# Stepwise edits to a nanobody against a SnoaL-like protein

The target is a SnoaL-like domain-containing protein from Actinomycetes.

Target sequence: MTQSNDTLFREFVEAFNTKDADRLAPYLHPDVVFHAYGDERVRGLDAVLDVWRGVFGTFAEIRFATVHQAVDGDVVIAEQVHGLGLPGRPVASVMNMAIYEIRDGRIAAWRDYTNPQYASTLVSG

Starting nanobody, numbered sequentially rather than by an antibody scheme: QLQLVESGGGLVQAGGSMRLSCAASRNIEDFAVGWHRQAPGKQRELVAKIILDIPDYADSVKGRFTISRDNTKNTVYLQMNSLKVEDTAVYYCAAFSITTLRLYWGQGTQVTVSS

Structure prediction before any mutation:
Amino acid sequence: MTQSNDTLFREFVEAFNTKDADRLAPYLHPDVVFHAYGDERVRGLDAVLDVWRGVFGTFAEIRFATVHQAVDGDVVIAEQVHGLGLPGRPVASVMNMAIYEIRDGRIAAWRDYTNPQYASTLVSG
Amino acid sequence: QLQLVESGGGLVQAGGSMRLSCAASRNIEDFAVGWHRQAPGKQRELVAKIILDIPDYADSVKGRFTISRDNTKNTVYLQMNSLKVEDTAVYYCAAFSITTLRLYWGQGTQVTVSS
């Protein structure tokens, strides 16, 4: 189970680099709850995919890379660098930490611990 | 939390011009803002977006449409020139916050281009 969750998460991260939100869907539980720092939870597969369609539509370049990954049973904790490039701008590296809870072989809870104001400042210049 | 209200749509002859406005209930300077359209029987498609004052356009409207914003009025505009019958659609304003990851839609405004 632990090794399966390791592989699941690595594949999920690679799906981001395709910039196609539909490629994320197989890794997400239908009842997934996404919680970005400081805001209301986004509930359900379609709503979470709409968030990522917004992200993919905003950035011309997206490069997600895992720095450290740890698995504690059905929990994956990851430190990542999110390379994000606005149209006509250089790619900026945004640090990310997140916690993922796996249920039925899919991500069912996703808590993101990035400072969105700081990340926005780095990307905008 | 954020309301978007489109205006400026209506009937226009082919070759004409029209400007759409999208008024936001609060400041959206930090939002990625765009115009989408949906023609009868077709999928909703992105027409234009503006992110940190960098515009981008669908190929079908490049050179004819211009997106802009006035942050003092919390308003985003779509200037549509050289209109074609194919531009007939309901036009929707959308705003995406990169700080909260929230997507907001307006109610839409009808644009009808007659031959």

Every structure and binding outcome here is a computed prediction, not a measurement.

## Step 1. I98H

The starting nanobody is the first template, meaning the best design so far. I98H replaces a CDR3 residue that only grazes target T58 and S120. Predicted binding is probably indistinguishable from the template's. The variant cannot be placed reliably, so the histidine's contacts are unknown, and I98 stays.

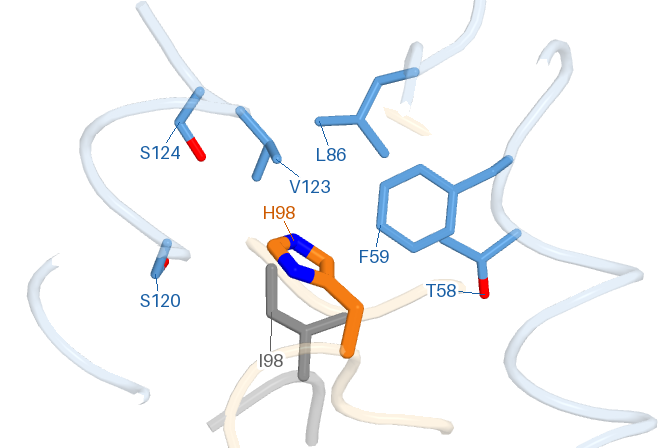
I98H near target T58, F59 and S120, with the old side chain gray, the new one orange and target residues blue. The close-ups each come from a single predicted structure, whose polar contacts are dashed; the text goes by what most predictions agree on, which may be fewer bonds.

## Step 2. F96V

F96V edits a CDR3 residue that rests against target G54 and V55. The change is predicted to hurt binding. No dependable pose emerges, but valine may be too short to cover the helix surface that glycine leaves exposed. F96 stays.

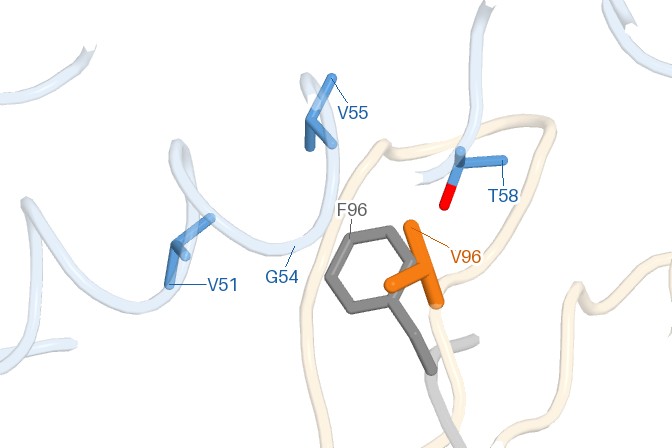
F96V near target V51, G54, V55 and T58.

## Step 3. E29R and I51V

E29R edits a CDR1 residue with no persistent target contact, while I51V shortens a CDR2 residue lying against target T58 and P87. It would seem that the pair raises predicted affinity. Binder R29 also lacks a steady partner, and binder V51 retains only target T58. These contacts do not explain the gain, and neither edit can be credited alone. Both enter the template.

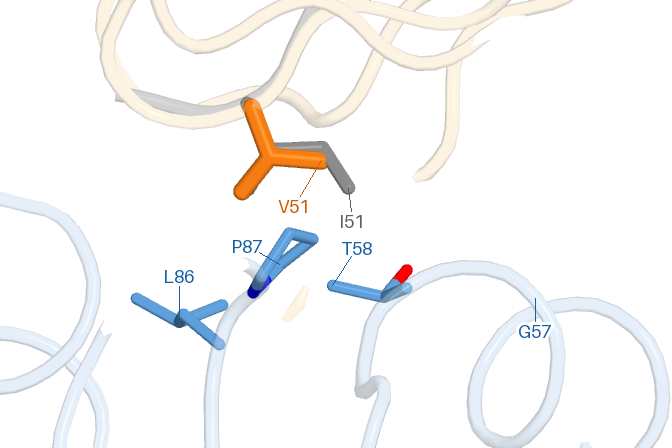
I51V near target G57, T58, L86 and P87.

## Step 4. D30L

D30L replaces a CDR1 aspartate that touches target V123. Placed in the template, the edit appears favorable to modelled binding. Leucine keeps that contact, and binder L101 gains one with target V55. A nonpolar side chain may suit V123 in this particular pose, or the benefit may come from the adjustment in CDR3. L30 is carried forward.

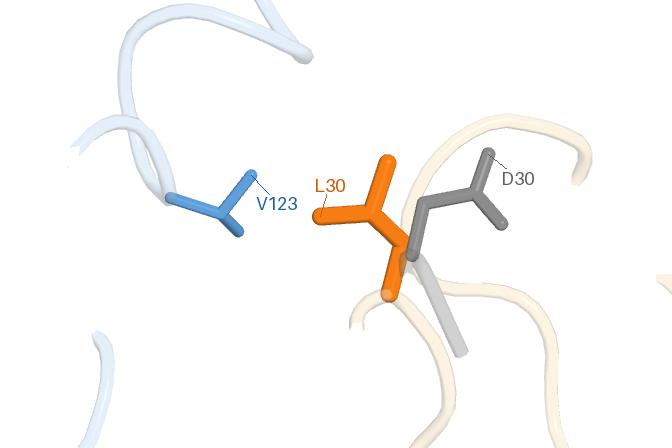
D30L beside target V123.

## Step 5. F96Q and L101D

F96Q and L101D alter two CDR3 residues, the first contacting target G54 and V55, the second target V51 and V55. This variant is predicted to bind far less tightly than the template. Its pose is unresolved. Polar groups are probably costly to bury against these valines, although the two edits' effects cannot be separated. Neither is kept.

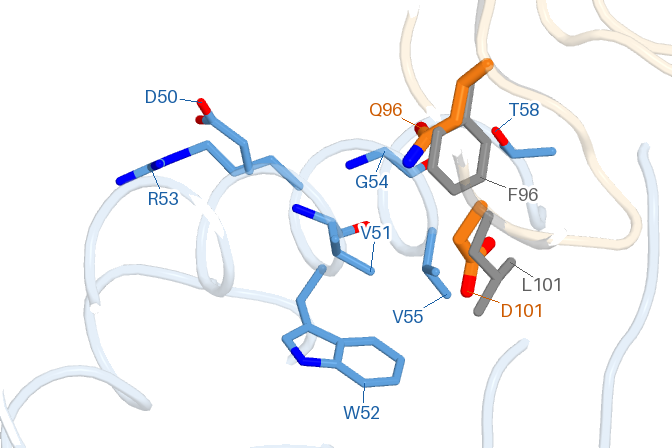
F96Q and L101D laid onto the template's pose, near target V51, G54 and V55.

## Step 6. F96A

F96A removes the binder ring that covers target G54 and V55. The prediction points to much looser binding than the template's. No reliable pose is available, but a lone methyl group would plausibly leave most of this patch uncovered. The template is unchanged.

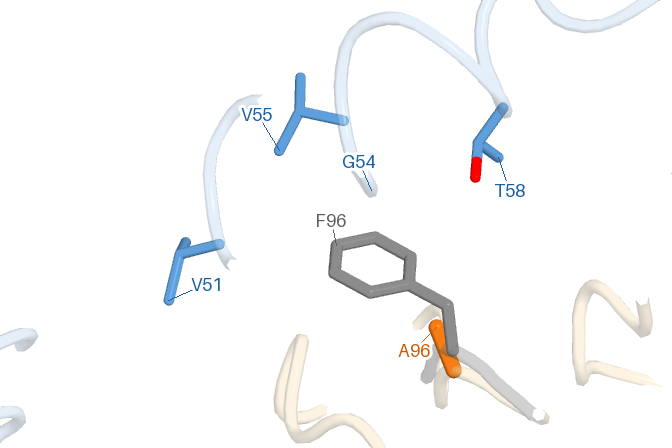
F96A superimposed on the template's pose, near target G54 and V55.

## Step 7. F96S

F96S puts a small polar residue in place of the same ring over target G54 and V55. The change greatly hurts predicted binding. The pose is again uncertain. Since alanine fares similarly, lost bulk is a likelier cause than the added hydroxyl. F96 is retained.

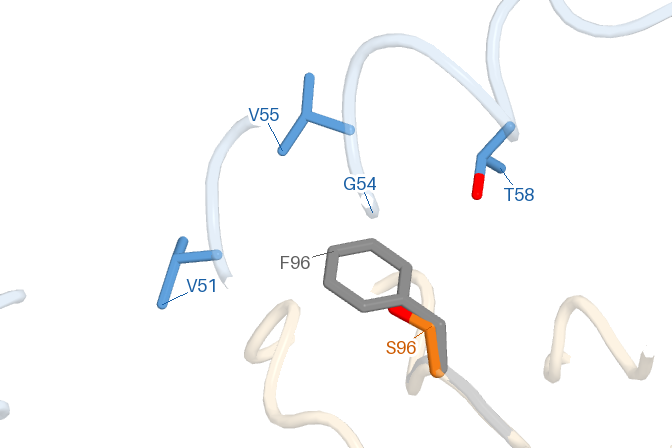
F96S laid onto the template's pose, near target G54 and V55.

## Step 8. T99E

T99E edits a CDR3 threonine with no consistent target contact in the current template. The edit seems to leave computed affinity higher. Glutamate just brushes target Y118 and A119, while binder L101 picks up target F34. With no new salt bridge apparent, the benefit may arise indirectly from how the loop sits. E99 joins the template.

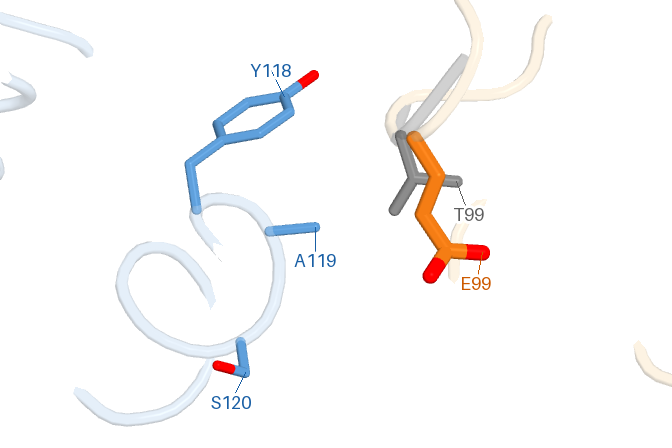
T99E near target Y118, A119 and S120.

## Step 9. A32M

A32M lengthens a CDR1 residue that sits against target T58. In the template, it appears inconsequential for predicted binding. Methionine reaches target G54 and G57 as well as T58. Binder F96 gains target V51, but binder L101 loses target V55, so gains and losses may cancel. A32 stays.

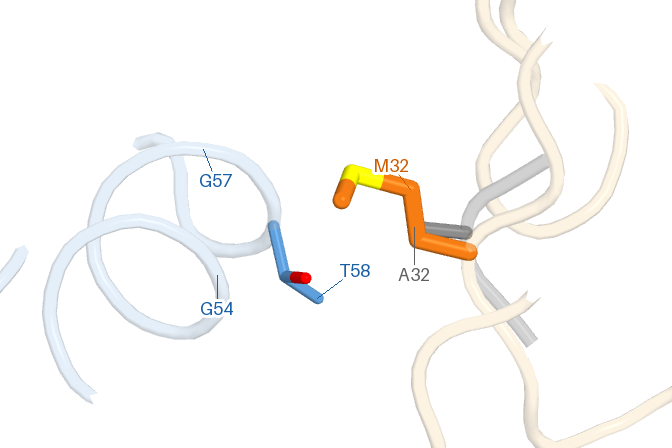
A32M near target G54, G57 and T58.

## Step 10. L103W

L103W replaces a CDR3 leucine that has no stable partner on the target. The variant is expected to bind more tightly than the template. Tryptophan hydrogen-bonds to the backbone of target D50 and lies against target G54. Indole probably suits this helix by combining a flat face with an NH donor. Elsewhere, binder F96 gains target V51, binder I98 trades target L86 for F59, and binder L101 loses target V55. W103 is adopted.

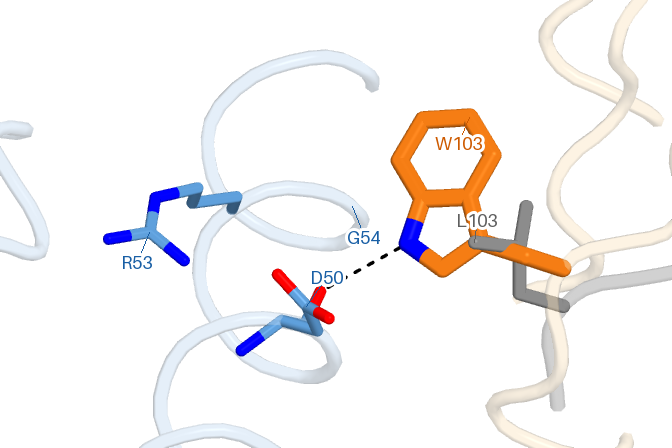
L103W near target D50, R53 and G54.

## Step 11. I54N and F96M

I54N edits a CDR2 residue touching target P87, and F96M replaces the ring on target V51, G54 and V55. Modelled binding is probably far looser than the template's. Binder N54 stays against target P87 and adds a hydrogen bond to its backbone. Binder M96 contacts target G54, V55 and T58 but not V51, and neighboring CDR3 contacts rearrange. Losing the rigid ring is a plausible cause, though I54N may contribute. Both edits are dropped.

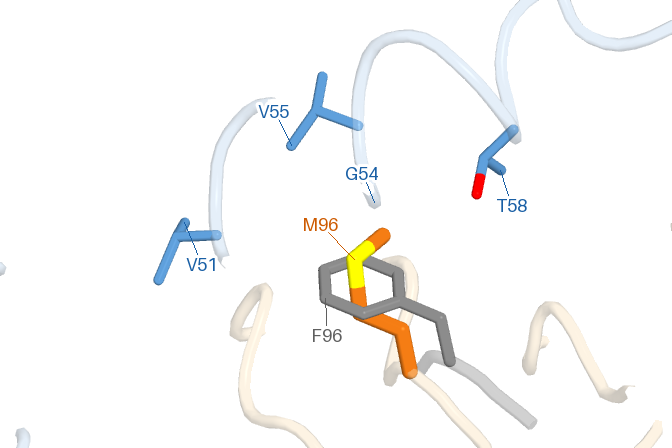
F96M near target V51, G54, V55 and T58.

## Step 12. V51S and I98M

V51S changes the binder valine on target T58 and P87, and I98M the isoleucine on target T58 and F59. Together they are predicted to hurt binding severely. Serine hydrogen-bonds to the target T58 backbone and still touches P87, while methionine meets target V55, F59 and V123. Among other shifts, binder R102 loses its salt bridge to target D39. Reduced nonpolar packing around target T58 may be responsible, but neither edit is tested alone. Neither is kept.

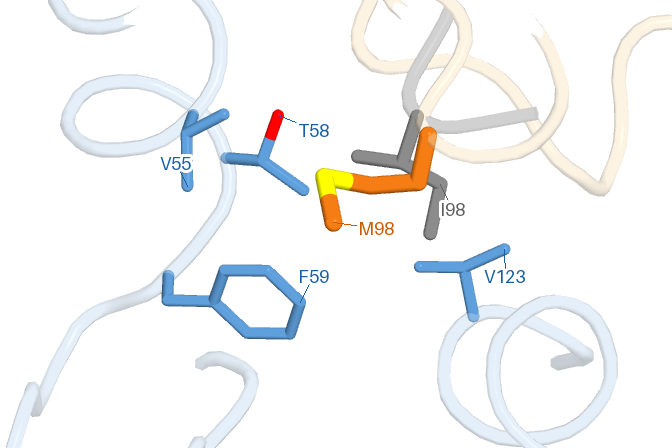
I98M near target V55, T58, F59 and V123.

## Step 13. L30D

L30D restores the binder's original aspartate where leucine now only skims target S124. This would seem to leave predicted affinity about where it was. Aspartate contacts target V123 and S124. Binder I98 and L101 find new partners, while contacts with target T58 and the salt bridge to target D39 are lost. Leucine's earlier advantage apparently depends on the surrounding design. L30 stays.

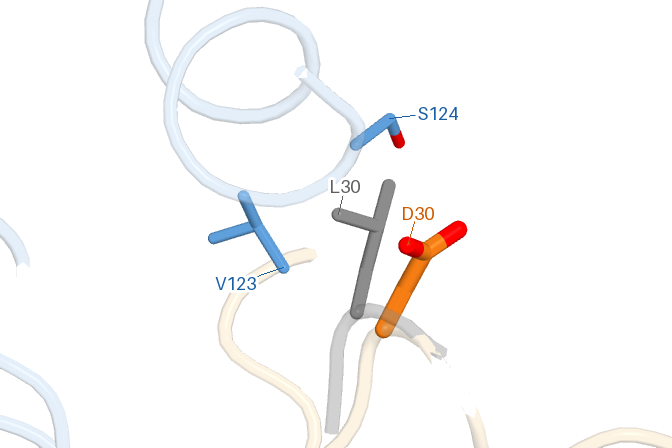
L30D beside target V123 and S124.

## Step 14. F96Q and I98S

F96Q and I98S replace binder residues that together cover target V51, G54, V55, T58 and F59. In the template, the pair appears strongly unfavorable to computed binding. No trustworthy pose results. Stripping nonpolar cover from the helix is a likely cause, with each edit's share unknown. The template stands.

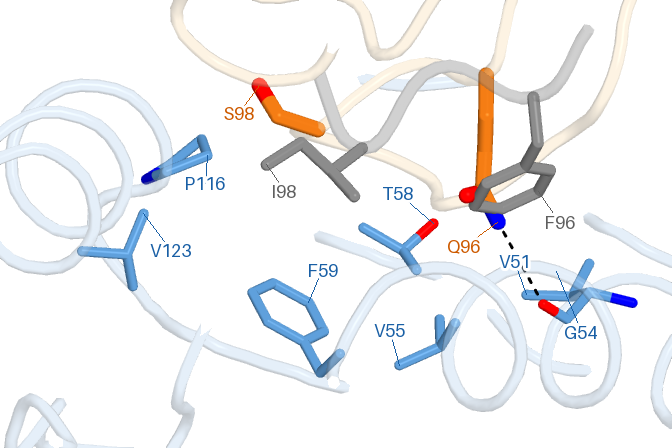
F96Q and I98S near target G54, V55, T58 and F59.

## Step 15. L101R

L101R edits the binder leucine that contacts target F34 and V51. The variant is predicted to bind about as tightly as the template. Arginine lies against target V55, binder I98 moves from target F59 to L86, and binder F96 loses target V51. Arginine's long aliphatic stem may partly stand in for leucine. L101 is retained.

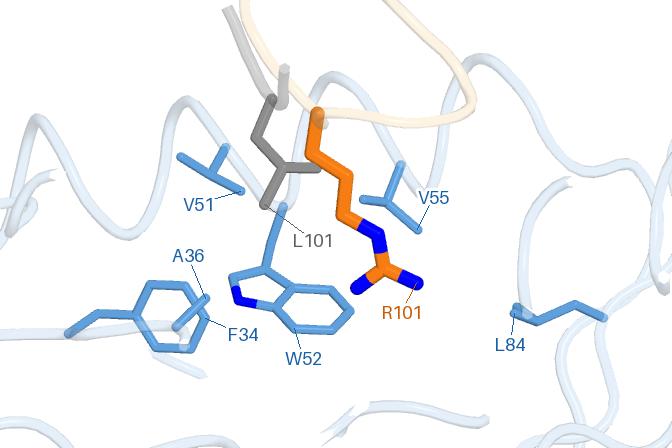
L101R near target F34, V51 and V55.

## Step 16. L30S and W103Y

L30S edits a binder residue in glancing contact with target S124, and W103Y replaces the indole that engages target D50 and G54. Predicted binding is probably looser than the template's. Serine has no lasting contact, and tyrosine keeps target G54 but lacks the hydrogen bond to D50. Binder V51 also loses target T58, and binder R102 its bridge to target D39. The missing hydrogen bond may matter, although the edits are not separated. Both are discarded.

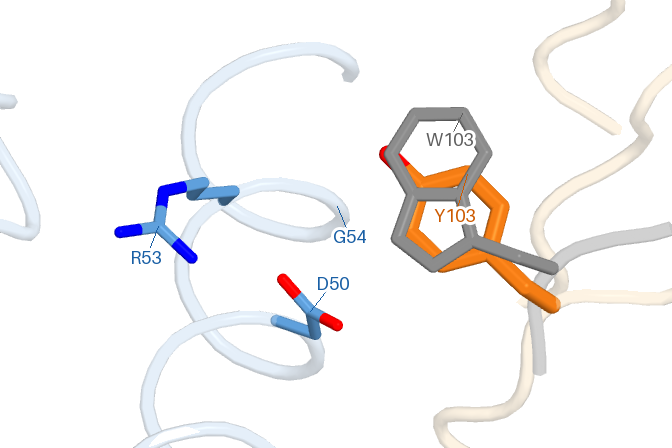
W103Y near target D50, R53 and G54.

## Step 17. F96L

F96L substitutes leucine for the binder ring on target V51, G54 and V55. The change hurts modelled binding. Leucine holds target G54 and V55 but misses V51, and binder I98 loses target F59, while binder L30 and K49 gain contacts. Nonpolar character alone seems insufficient here, suggesting that the ring's size and flatness matter. F96 stays.

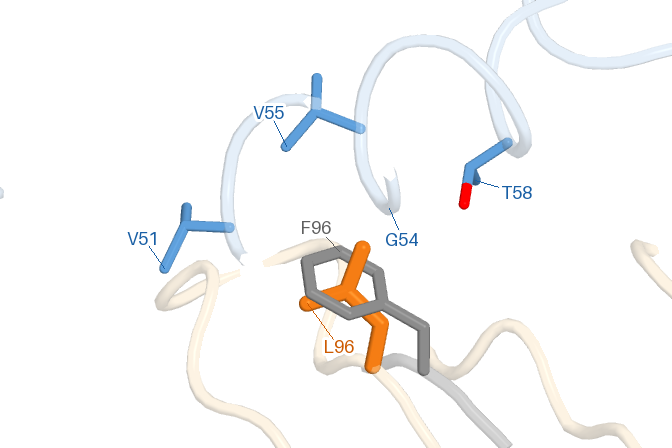
F96L near target V51, G54, V55 and T58.

## Step 18. I54T

I54T puts a smaller, more polar residue at the CDR2 position touching target P87. It would seem to leave expected affinity about the same. Threonine preserves the contact, perhaps because it shares isoleucine's β-branched shape. The template keeps I54.

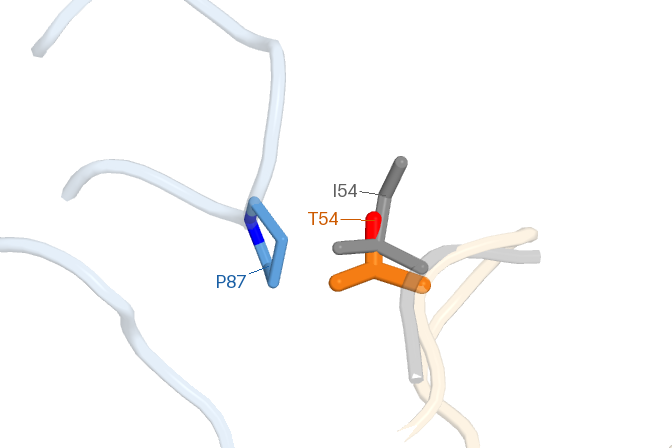
I54T beside target P87.

## Final design

The best design is the template from step 10, carrying E29R, D30L, I51V, T99E and L103W. Its interface is modelled with confidence, and its predicted binding is far better than the starting nanobody's.

Final sequence: QLQLVESGGGLVQAGGSMRLSCAASRNIRLFAVGWHRQAPGKQRELVAKIVLDIPDYADSVKGRFTISRDNTKNTVYLQMNSLKVEDTAVYYCAAFSIETLRWYWGQGTQVTVSS

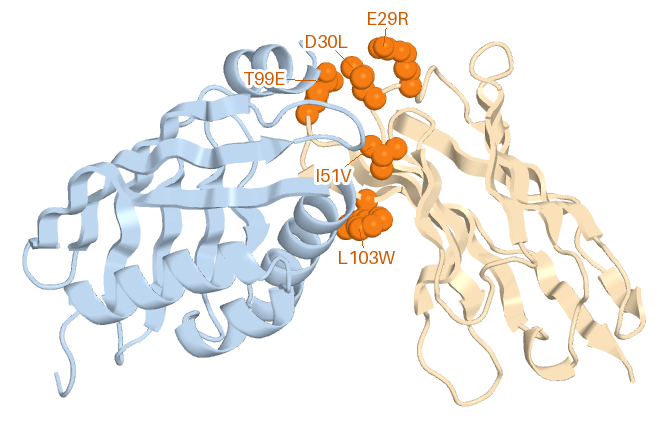
The final complex, with the target pale blue, the binder pale orange and side chains that differ from the start as orange spheres.

## What the target wants from a binder

The predictions favor broad aromatic side chains against the target helix around G54. Binder F96 covers target V51, G54 and V55, while binder W103 adds packing and a hydrogen bond to the target D50 backbone.

Around them, the favored design has nonpolar residues at binder positions 51 and 98, flanking target T58. Binder K49 hydrogen-bonds to the target G57 backbone, binder L52 meets target L86 and R89, and binder R102 pairs with target D39 and E40, though no edit tests these three. Glutamate is preferred to threonine at binder position 99. Binder positions 32, 54 and 101 tolerate methionine, threonine and arginine respectively, and the preference at 30 depends on context.

Above all, the predictions argue against replacing binder F96, especially with a very small residue. They also disfavor the paired edits that place polar residues against the target's nonpolar helix face. Extra contacts or hydrogen bonds alone do not ensure better predicted binding.